The target was an Activator of Hsp90 ATPase homologue 1/2-like C-terminal domain-containing protein, with this sequence: MSSSIWINAEAEKVWQAMTEGPSLSQWYAPGSTWDIPKLAAGEKMTFTLMPNVHNQLSEPLPMQLTIQQVKKHEIFSFYLEVPETVIAMTLAEQHNGTTVSFNMQGYDASLANLKALLEDKDIPYPS

The starting binder was a nanobody (VHH) of 119 residues: QVQLQESGGGLVQPGGSLRLSCAASGFTFSSYIMSWVRQAPGEGREWVSSITPRGLQTYYADSVKGRFTIARDNVKNTLYLLMDSLKSDDTAVYYCARYYGFGIPTASWGQGTQVTVSS

The two are predicted to dock like this:
């Protein structure tokens, strides 16, 4: 299963959706919150995973993440506890749109949500 | 191929203790949040506990706080659940689960291990 999607949107719009907490909360894991006090390498942010139909949680799980890389329109990456856990999102401009890729499998639903959000459509996987 | 195999269940008295294990292979165990989830007869799955990749943070459902302890051994690629002060309500099949992306949905489960607390 691929963790990549092409989006009919300019790189700047995609970048904003990937790096702003309120936008991330709509598509990455809808309903789960992102607190990003400073978007810079080495800074801390908090991702709070909320209960949903897939994770069986009965309460929120706040996780402190460390930002690894922030290169505008290229890469946003972060990790939990140690760099070996890194999640990286990369952008590439292609065919008058933007392709977003994760460094691992499991993100197809999240990416479909991101595409829908930026193309002004209802997100397909609200939970 | 991801494989998760739970063991250590059994029949115990109320107030007793058990230690569950989950042997993991086919992925980089130390890079994932791991969880225990249980399913009692005739019920849906219920989250029990989660642990971060290096074990610096642990989380517990209210129903098990103070009685259960989650742990991991990243050298042996093994997840543990130490269960103390067991009650009849703890009777269930216990599964270990691997989550992608710090909690993005994934369906990686073991076959489960039965815990029965006789009253």
């Amino acid at each position: 299963m691929s963790s990549s999607i092409w989006i009919n949107a300019e790189a700047e719009k995609v970048w904003q959706a990937m790096t702003e907490g309120p936008s991330l909360s709509q598509w990455y894991a809808p309903g789960s919150t992102w607190d990003i006090p400073k978007l810079a390498a080495g800074e801390k942010m908090t991702f709070t995973l909320m209960p949903n139909v897939h994770n069986q949680l009965s309460e929120p799980l706040p996780m402190q993440l460390t930002i690894q890389q922030v290169k505008k329109h290229e890469i946003f990456s972060f990790y939990l506890e140690v760099p070996e856990t890194v999640i990286a999102m990369t952008l590439a401009e292609q065919h008058n749109g933007t392709t977003v890729s994760f460094n691992m499998q499991g993100y197809d639903a999240s990416l479909a949500n991101l595409k829908a959000l930026l193309e002004d459509k209802d997100i397909p996987y609200p939970s | 191929q991801v494989q998760l195999q739970e063991s250590g269940g059994g029949l115990v008295q109320p107030g007793g203790s058990l230690r569950l294990s989950c042997a993991a292979s086919g992925f980089t165990f130390s890079s994932y949040i791991m969880s225990w989830v249980r399913q009692a007869p005739g019920e849906g799955r219920e989250w029990v506990s989660s642990i971060t990749p290096r074990g610096l943070q642990t989380y517990y459902a209210d129903s098990v706080k103070g009685r259960f302890t989650i742990a991991r051994d990243n050298v042996k690629n093994t997840l543990y659940l130490l269960m103390d002060s067991l009650k009849s309500d703890d009777t269930a099949v216990y599964y270990c689960a691997r989550y992608y992306g710090f909690g993005i949905p994934t369906a990686s489960w073991g076959q489960g291990t039965q815990v029965t607390v006789s009253s």

Residues are numbered sequentially along each chain, not by an antibody scheme. All structures and effects on binding described here came from computational prediction, and none was measured in a laboratory.

The site centred on a hydrophobic patch formed by target strand residues F47, M63, L65, F78 and I87 and loop residue L80. The binder's CDR3 placed F102 against this patch, while its neighbours reached target Y28 and the loop from Q105 to Y107. CDR2 gathered around target E81, hydrogen bonding to it through T52 and the backbones of R54 and L56. The framework took part too: binder W47 lay along target Q56, L57, E59 and L61, and binder K65 formed a salt bridge with target E59. Each variant was built on the best design so far, called the incumbent.

Once G101I and I104W were in CDR3, predicted affinity was about unchanged. Position 101 traded a backbone hydrogen bond to target Y28 for packing on target T85. Where I104 had touched target Y28 and Y107, the larger tryptophan hydrogen bonded to the Y28 backbone and spread over target Y28, A29, P30, H54, A109 and S127. A wider footprint did not amount to a better design, and neither edit was kept.

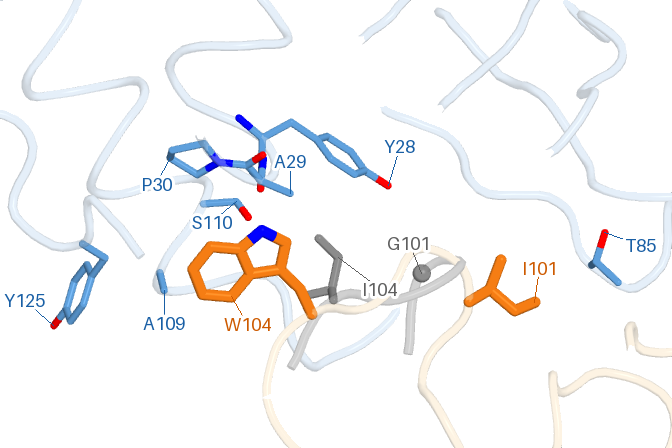
G101I and I104W are shown with old side chains in gray, new ones in orange, and target residues, including Y28, A29, P30 and T85, in blue. Throughout, dashed lines are the polar contacts of just the one model drawn; some don't hold up in repeat predictions, and the text doesn't count them.

The next variant carried F102Y, and the predicted outcome for binding was a steep decline. The phenylalanine had nestled against the hydrophobic patch, but with tyrosine the binder could not be placed reliably on the target. Burying a hydroxyl is costly unless it finds a partner, which may have mattered in this version of the loop, though there were no dependable contacts to check. The starting design remained the incumbent.

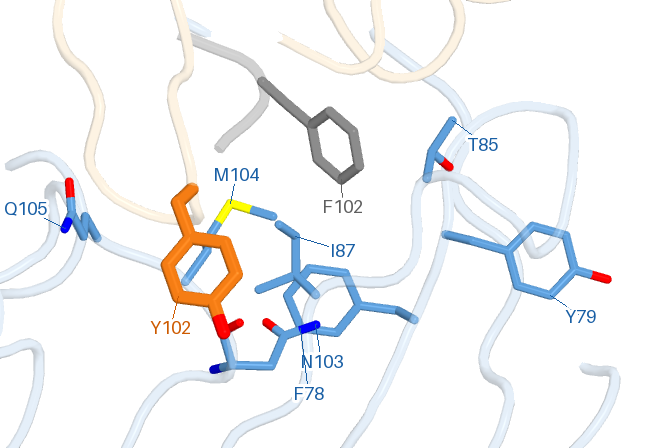
F102Y is laid onto the earlier design's pose, near target F78, Y79, T85 and I87.

Computed affinity following G55K and L56K in CDR2 turned out far lower. Binder G55 had only grazed target E81, while L56 had packed on it and made a backbone hydrogen bond to it. Lysines might seem natural partners for a glutamate, yet no trustworthy binding arrangement emerged. The loss could not be assigned to either edit alone, and both were dropped.

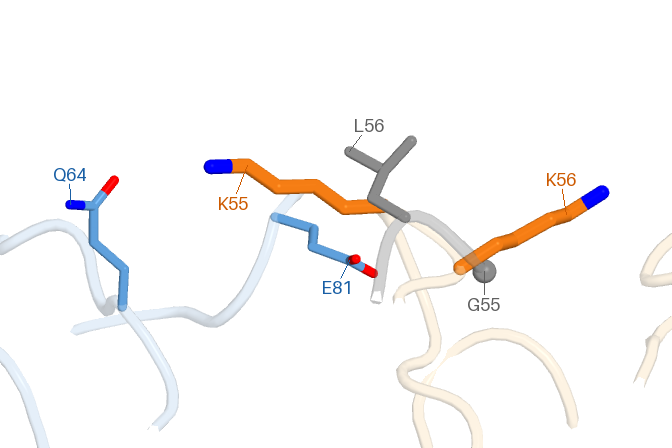
G55K and L56K are laid onto the earlier design's pose, beside target Q64 and E81.

Against the incumbent, P105S was predicted to make a better binder. The serine rested on target H54, as the proline had, and the new contacts appeared elsewhere. The backbones of binder G103 and I104 formed hydrogen bonds to target N55 and N52, respectively, and framework V37 met target Q56. Proline restricts the backbone, so replacing it may have let CDR3 settle more comfortably against the target. This variant became the incumbent.

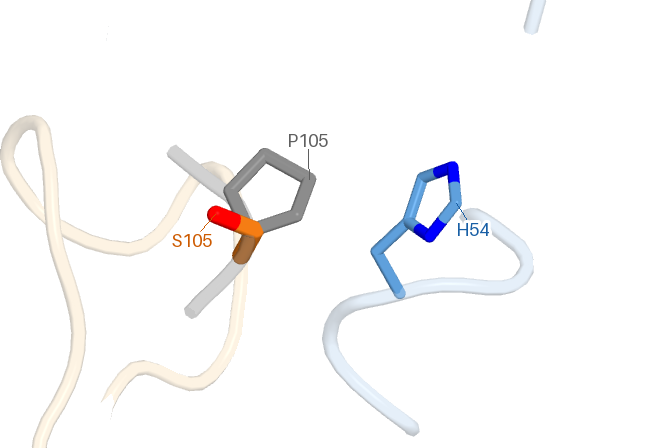
P105S is shown beside target H54.

With G55L in the sequence, modelled affinity was much lower. The new leucine packed on target E81 and made a backbone hydrogen bond to it, but its neighbour L56 lost those same interactions. Binder W47 also left target L61, and a few gains elsewhere did not compensate. A side chain at position 55 seemed to displace a useful CDR2 arrangement, so the glycine stayed.

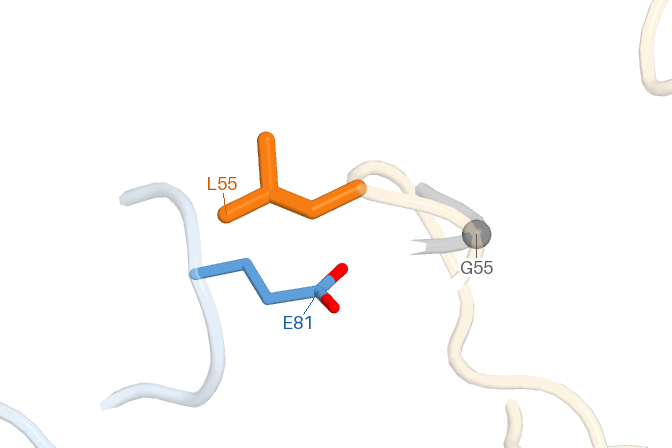
G55L is shown beside target E81.

Position 105 was edited again, as S105N, with essentially no change in predicted binding. Asparagine lay against target H54 just as serine had. Elsewhere, binder F102 gained contact with target F47, while binder V37 lost target Q56. The tie fitted the idea that the earlier benefit came from removing proline more than from anything peculiar to serine. The incumbent kept S105.

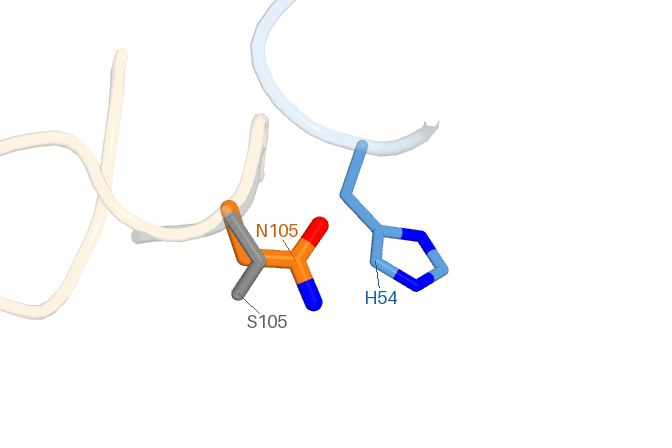
S105N is shown next to target H54.

Expected affinity after P53N, in CDR2, came out lower. The proline had packed on target L80 and T85. Asparagine held on to T85 and added a backbone hydrogen bond to target E81, but gave up L80. The nonpolar, rigid ring probably suited this edge of the hydrophobic patch better than an amide did. P53 was retained, a reminder that each proline has to be judged in its own setting.

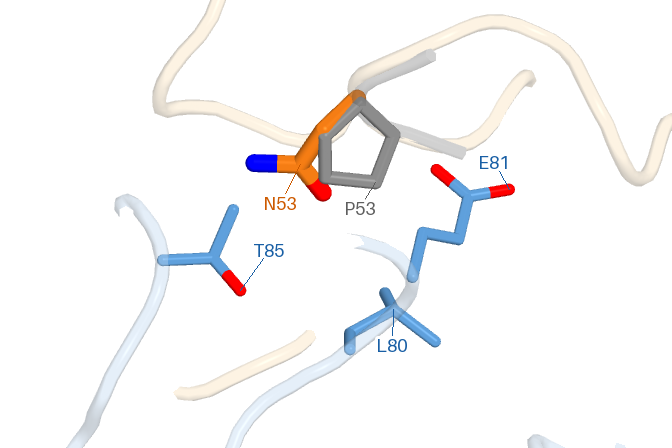
P53N is shown with target L80, E81 and T85.

Relative to the incumbent, Y100H and F102L together were predicted to strengthen binding. Binder Y100 had rested on target Q105 and G106, whereas histidine lay along M104, G106 and Y107 and hydrogen bonded to the G106 backbone. At position 102, leucine kept target L65, L80 and I87, picked up F47, and let go of M63, F78 and Y79. A compact polar ring plausibly suited the exposed backbone of the target loop, while leucine still met the patch with a nonpolar surface. Neither edit could be credited separately, and both passed into the new incumbent.

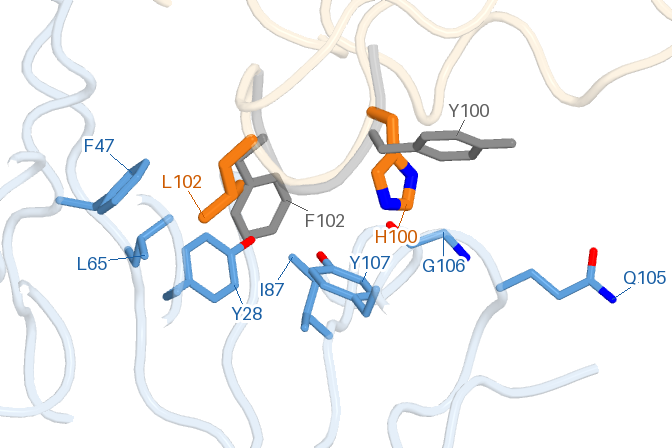
Y100H and F102L are shown among target F47, L65, I87, G106 and Y107.

Once L102Y and T106I were introduced into CDR3, predicted affinity fell sharply. Binder L102 had occupied the hydrophobic patch, and T106 had hydrogen bonded to the backbone of target H54 through both its own backbone and its side chain. The variant had no reliable placement on the target, so contacts could not explain the loss or apportion it. The pair was discarded.

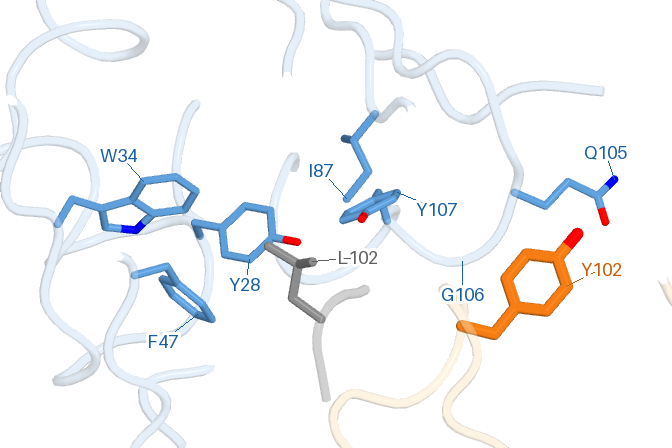
L102Y is laid onto the earlier design's pose, near target Y28, W34, F47 and I87.

Another variant brought in G55H, and the computed result was a decline in binding. Like leucine before it, histidine took over the packing and backbone hydrogen bond at target E81, and binder L56 lost both. Two quite different side chains had now caused the same exchange, suggesting that this turn depended on glycine's small size or backbone freedom. The incumbent stood.

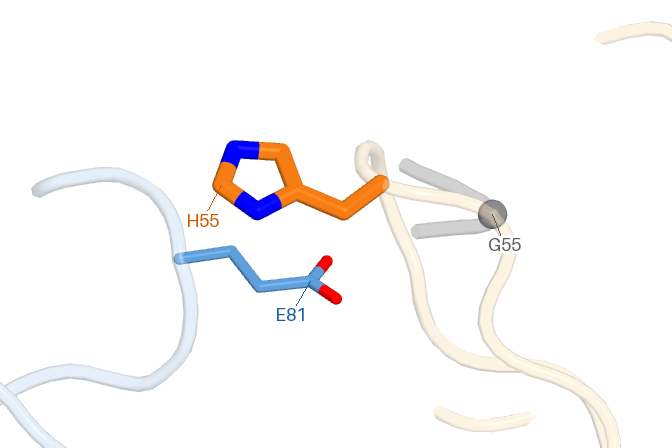
G55H is shown next to target E81.

Modelled affinity following L102Y alone turned out about the same. Tyrosine kept the leucine's contacts, extended to target M63, F78 and Y79, and hydrogen bonded to the backbones of target F78, L80 and T85. Meanwhile, binder W47 lost its backbone hydrogen bond with target Q56, and binder T52 and H100 lost packing on target L80 and M104, respectively. The patch could therefore accommodate tyrosine, although the earlier variants carrying it suggested that this depended on the rest of CDR3. Leucine was kept.

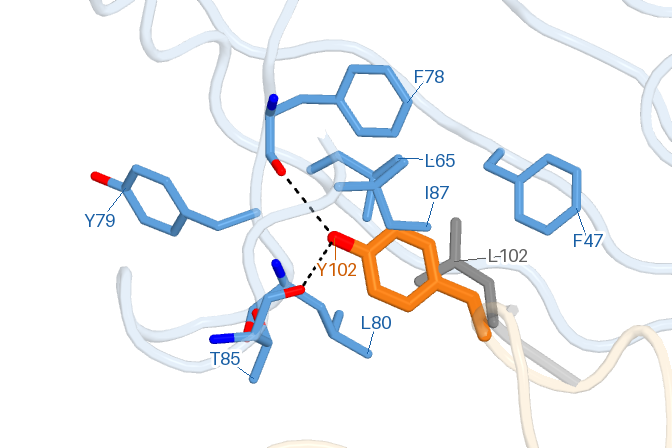
L102Y is shown among target F47, L65, F78, L80, T85 and I87.

Against the incumbent, T106I alone was predicted to leave binding about unchanged. Isoleucine preserved the backbone hydrogen bond with target H54 and replaced the threonine's side-chain bond with packing on target N55 and Q56. Other contacts shifted in both directions, and the edit was not adopted. L102Y and T106I were thus each tolerated singly but very damaging together, so their effects could not simply be added.

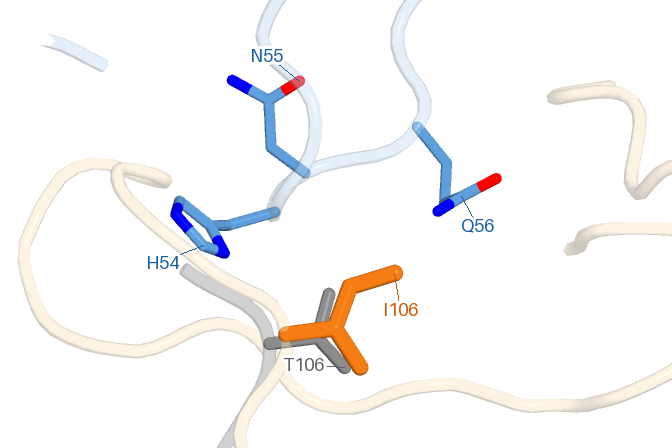
T106I is shown with target H54, N55 and Q56.

With Y99L in CDR3, predicted affinity was higher. The tyrosine had hydrogen bonded to the backbone of target N55, whereas leucine made no lasting contact with the target. Binder G103, I104 and T106 also lost backbone hydrogen bonds to target N55, N52 and H54. In return, binder R45 packed on target Q56, the backbone of binder D62 bonded to target E59, and binder H100 bonded to the backbone of target Q105. The benefit was presumably indirect, perhaps a better seating of the whole binder, and the variant became the incumbent.

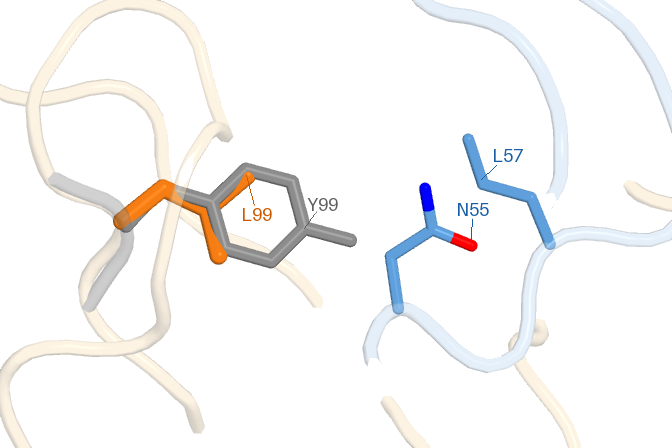
Y99L is shown with target N55 and L57.

The binder then received H100E, and the expected effect on binding was a large decline. Histidine had packed on target M104, G106 and Y107 and hydrogen bonded to the backbones of Q105 and G106. Glutamate held no stable contact with the target. It lacks a flat ring and, when charged, cannot donate a side-chain hydrogen bond, either of which could explain the poor fit. H100 stayed.

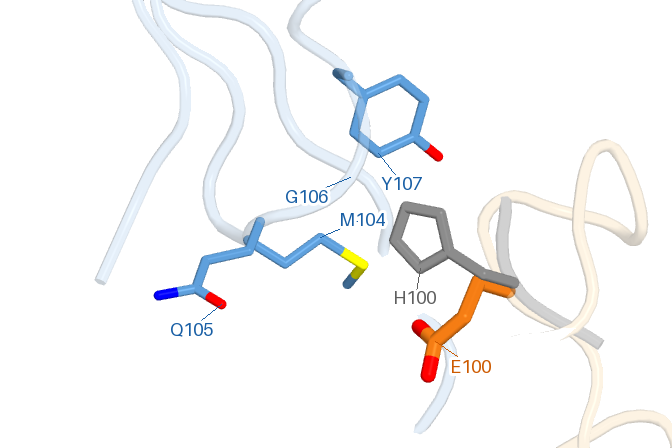
H100E is shown beside target M104, Q105, G106 and Y107.

Computed affinity after Y59V, in CDR2, proved lower. The tyrosine had lain on target L61 and P62 and hydrogen bonded to the P62 backbone, while valine reached only L61. Binder Q57 picked up a bond to that backbone, but binder W47 lost both its hydrogen bond with target Q56 and its packing on L61. Valine was probably too short to fill the tyrosine's role, and it had no hydroxyl to offer. The edit was rejected.

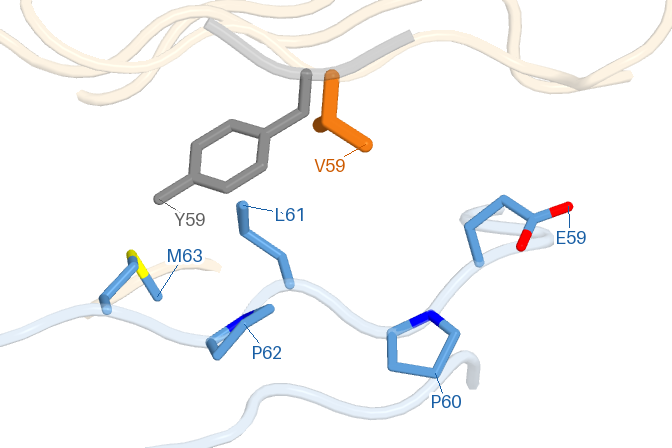
Y59V is shown along target E59, P60, L61, P62 and M63.

The best design overall carried Y99L, Y100H, F102L and P105S. It had a confidently modelled interface and was predicted to bind far better than the starting nanobody: QVQLQESGGGLVQPGGSLRLSCAASGFTFSSYIMSWVRQAPGEGREWVSSITPRGLQTYYADSVKGRFTIARDNVKNTLYLLMDSLKSDDTAVYYCARLHGLGISTASWGQGTQVTVSS

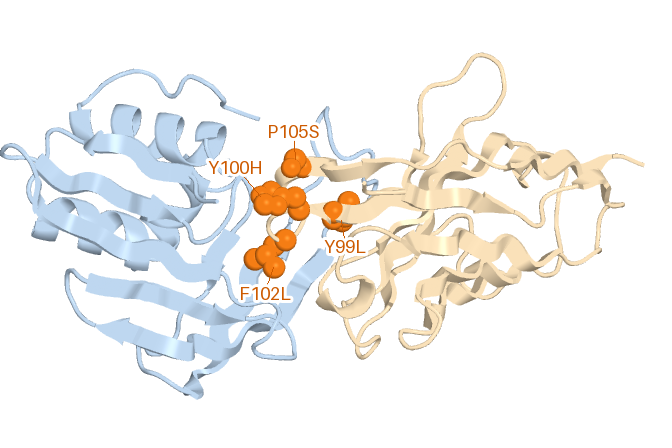
The whole final complex is shown with the target in pale blue, the binder in pale orange, and the side chains that differ from the start as orange spheres.

For this target, the predictions favoured a hydrophobic side chain at binder position 102, with leucine sufficient to cover target F47, M63, L65, L80 and I87. Beside it, they favoured histidine at 100, a ring able both to pack on the target loop from M104 to Y107 and to hydrogen bond to its backbone. CDR3 also did better with leucine than tyrosine at 99, and with a small polar residue in place of proline at 105, apparently for reasons of overall fit. In CDR2, the preferred arrangement had P53 on target L80 and T85, glycine at 55 leaving L56 against target E81, and Y59 reaching target L61 and P62. Framework W47 and K65 held the target stretch from Q56 to L61, although neither was tested by an edit.

The predictions argued against bulky side chains at binder position 55, paired lysines at 55 and 56, asparagine at 53, valine at 59 and glutamate at 100. Tyrosine at 102 was neutral at best, and enlarging 101 and 104 together gained nothing. Across these variants, extra contacts at the edited position were a poor guide to predicted binding unless the rest of the interface was weighed with them.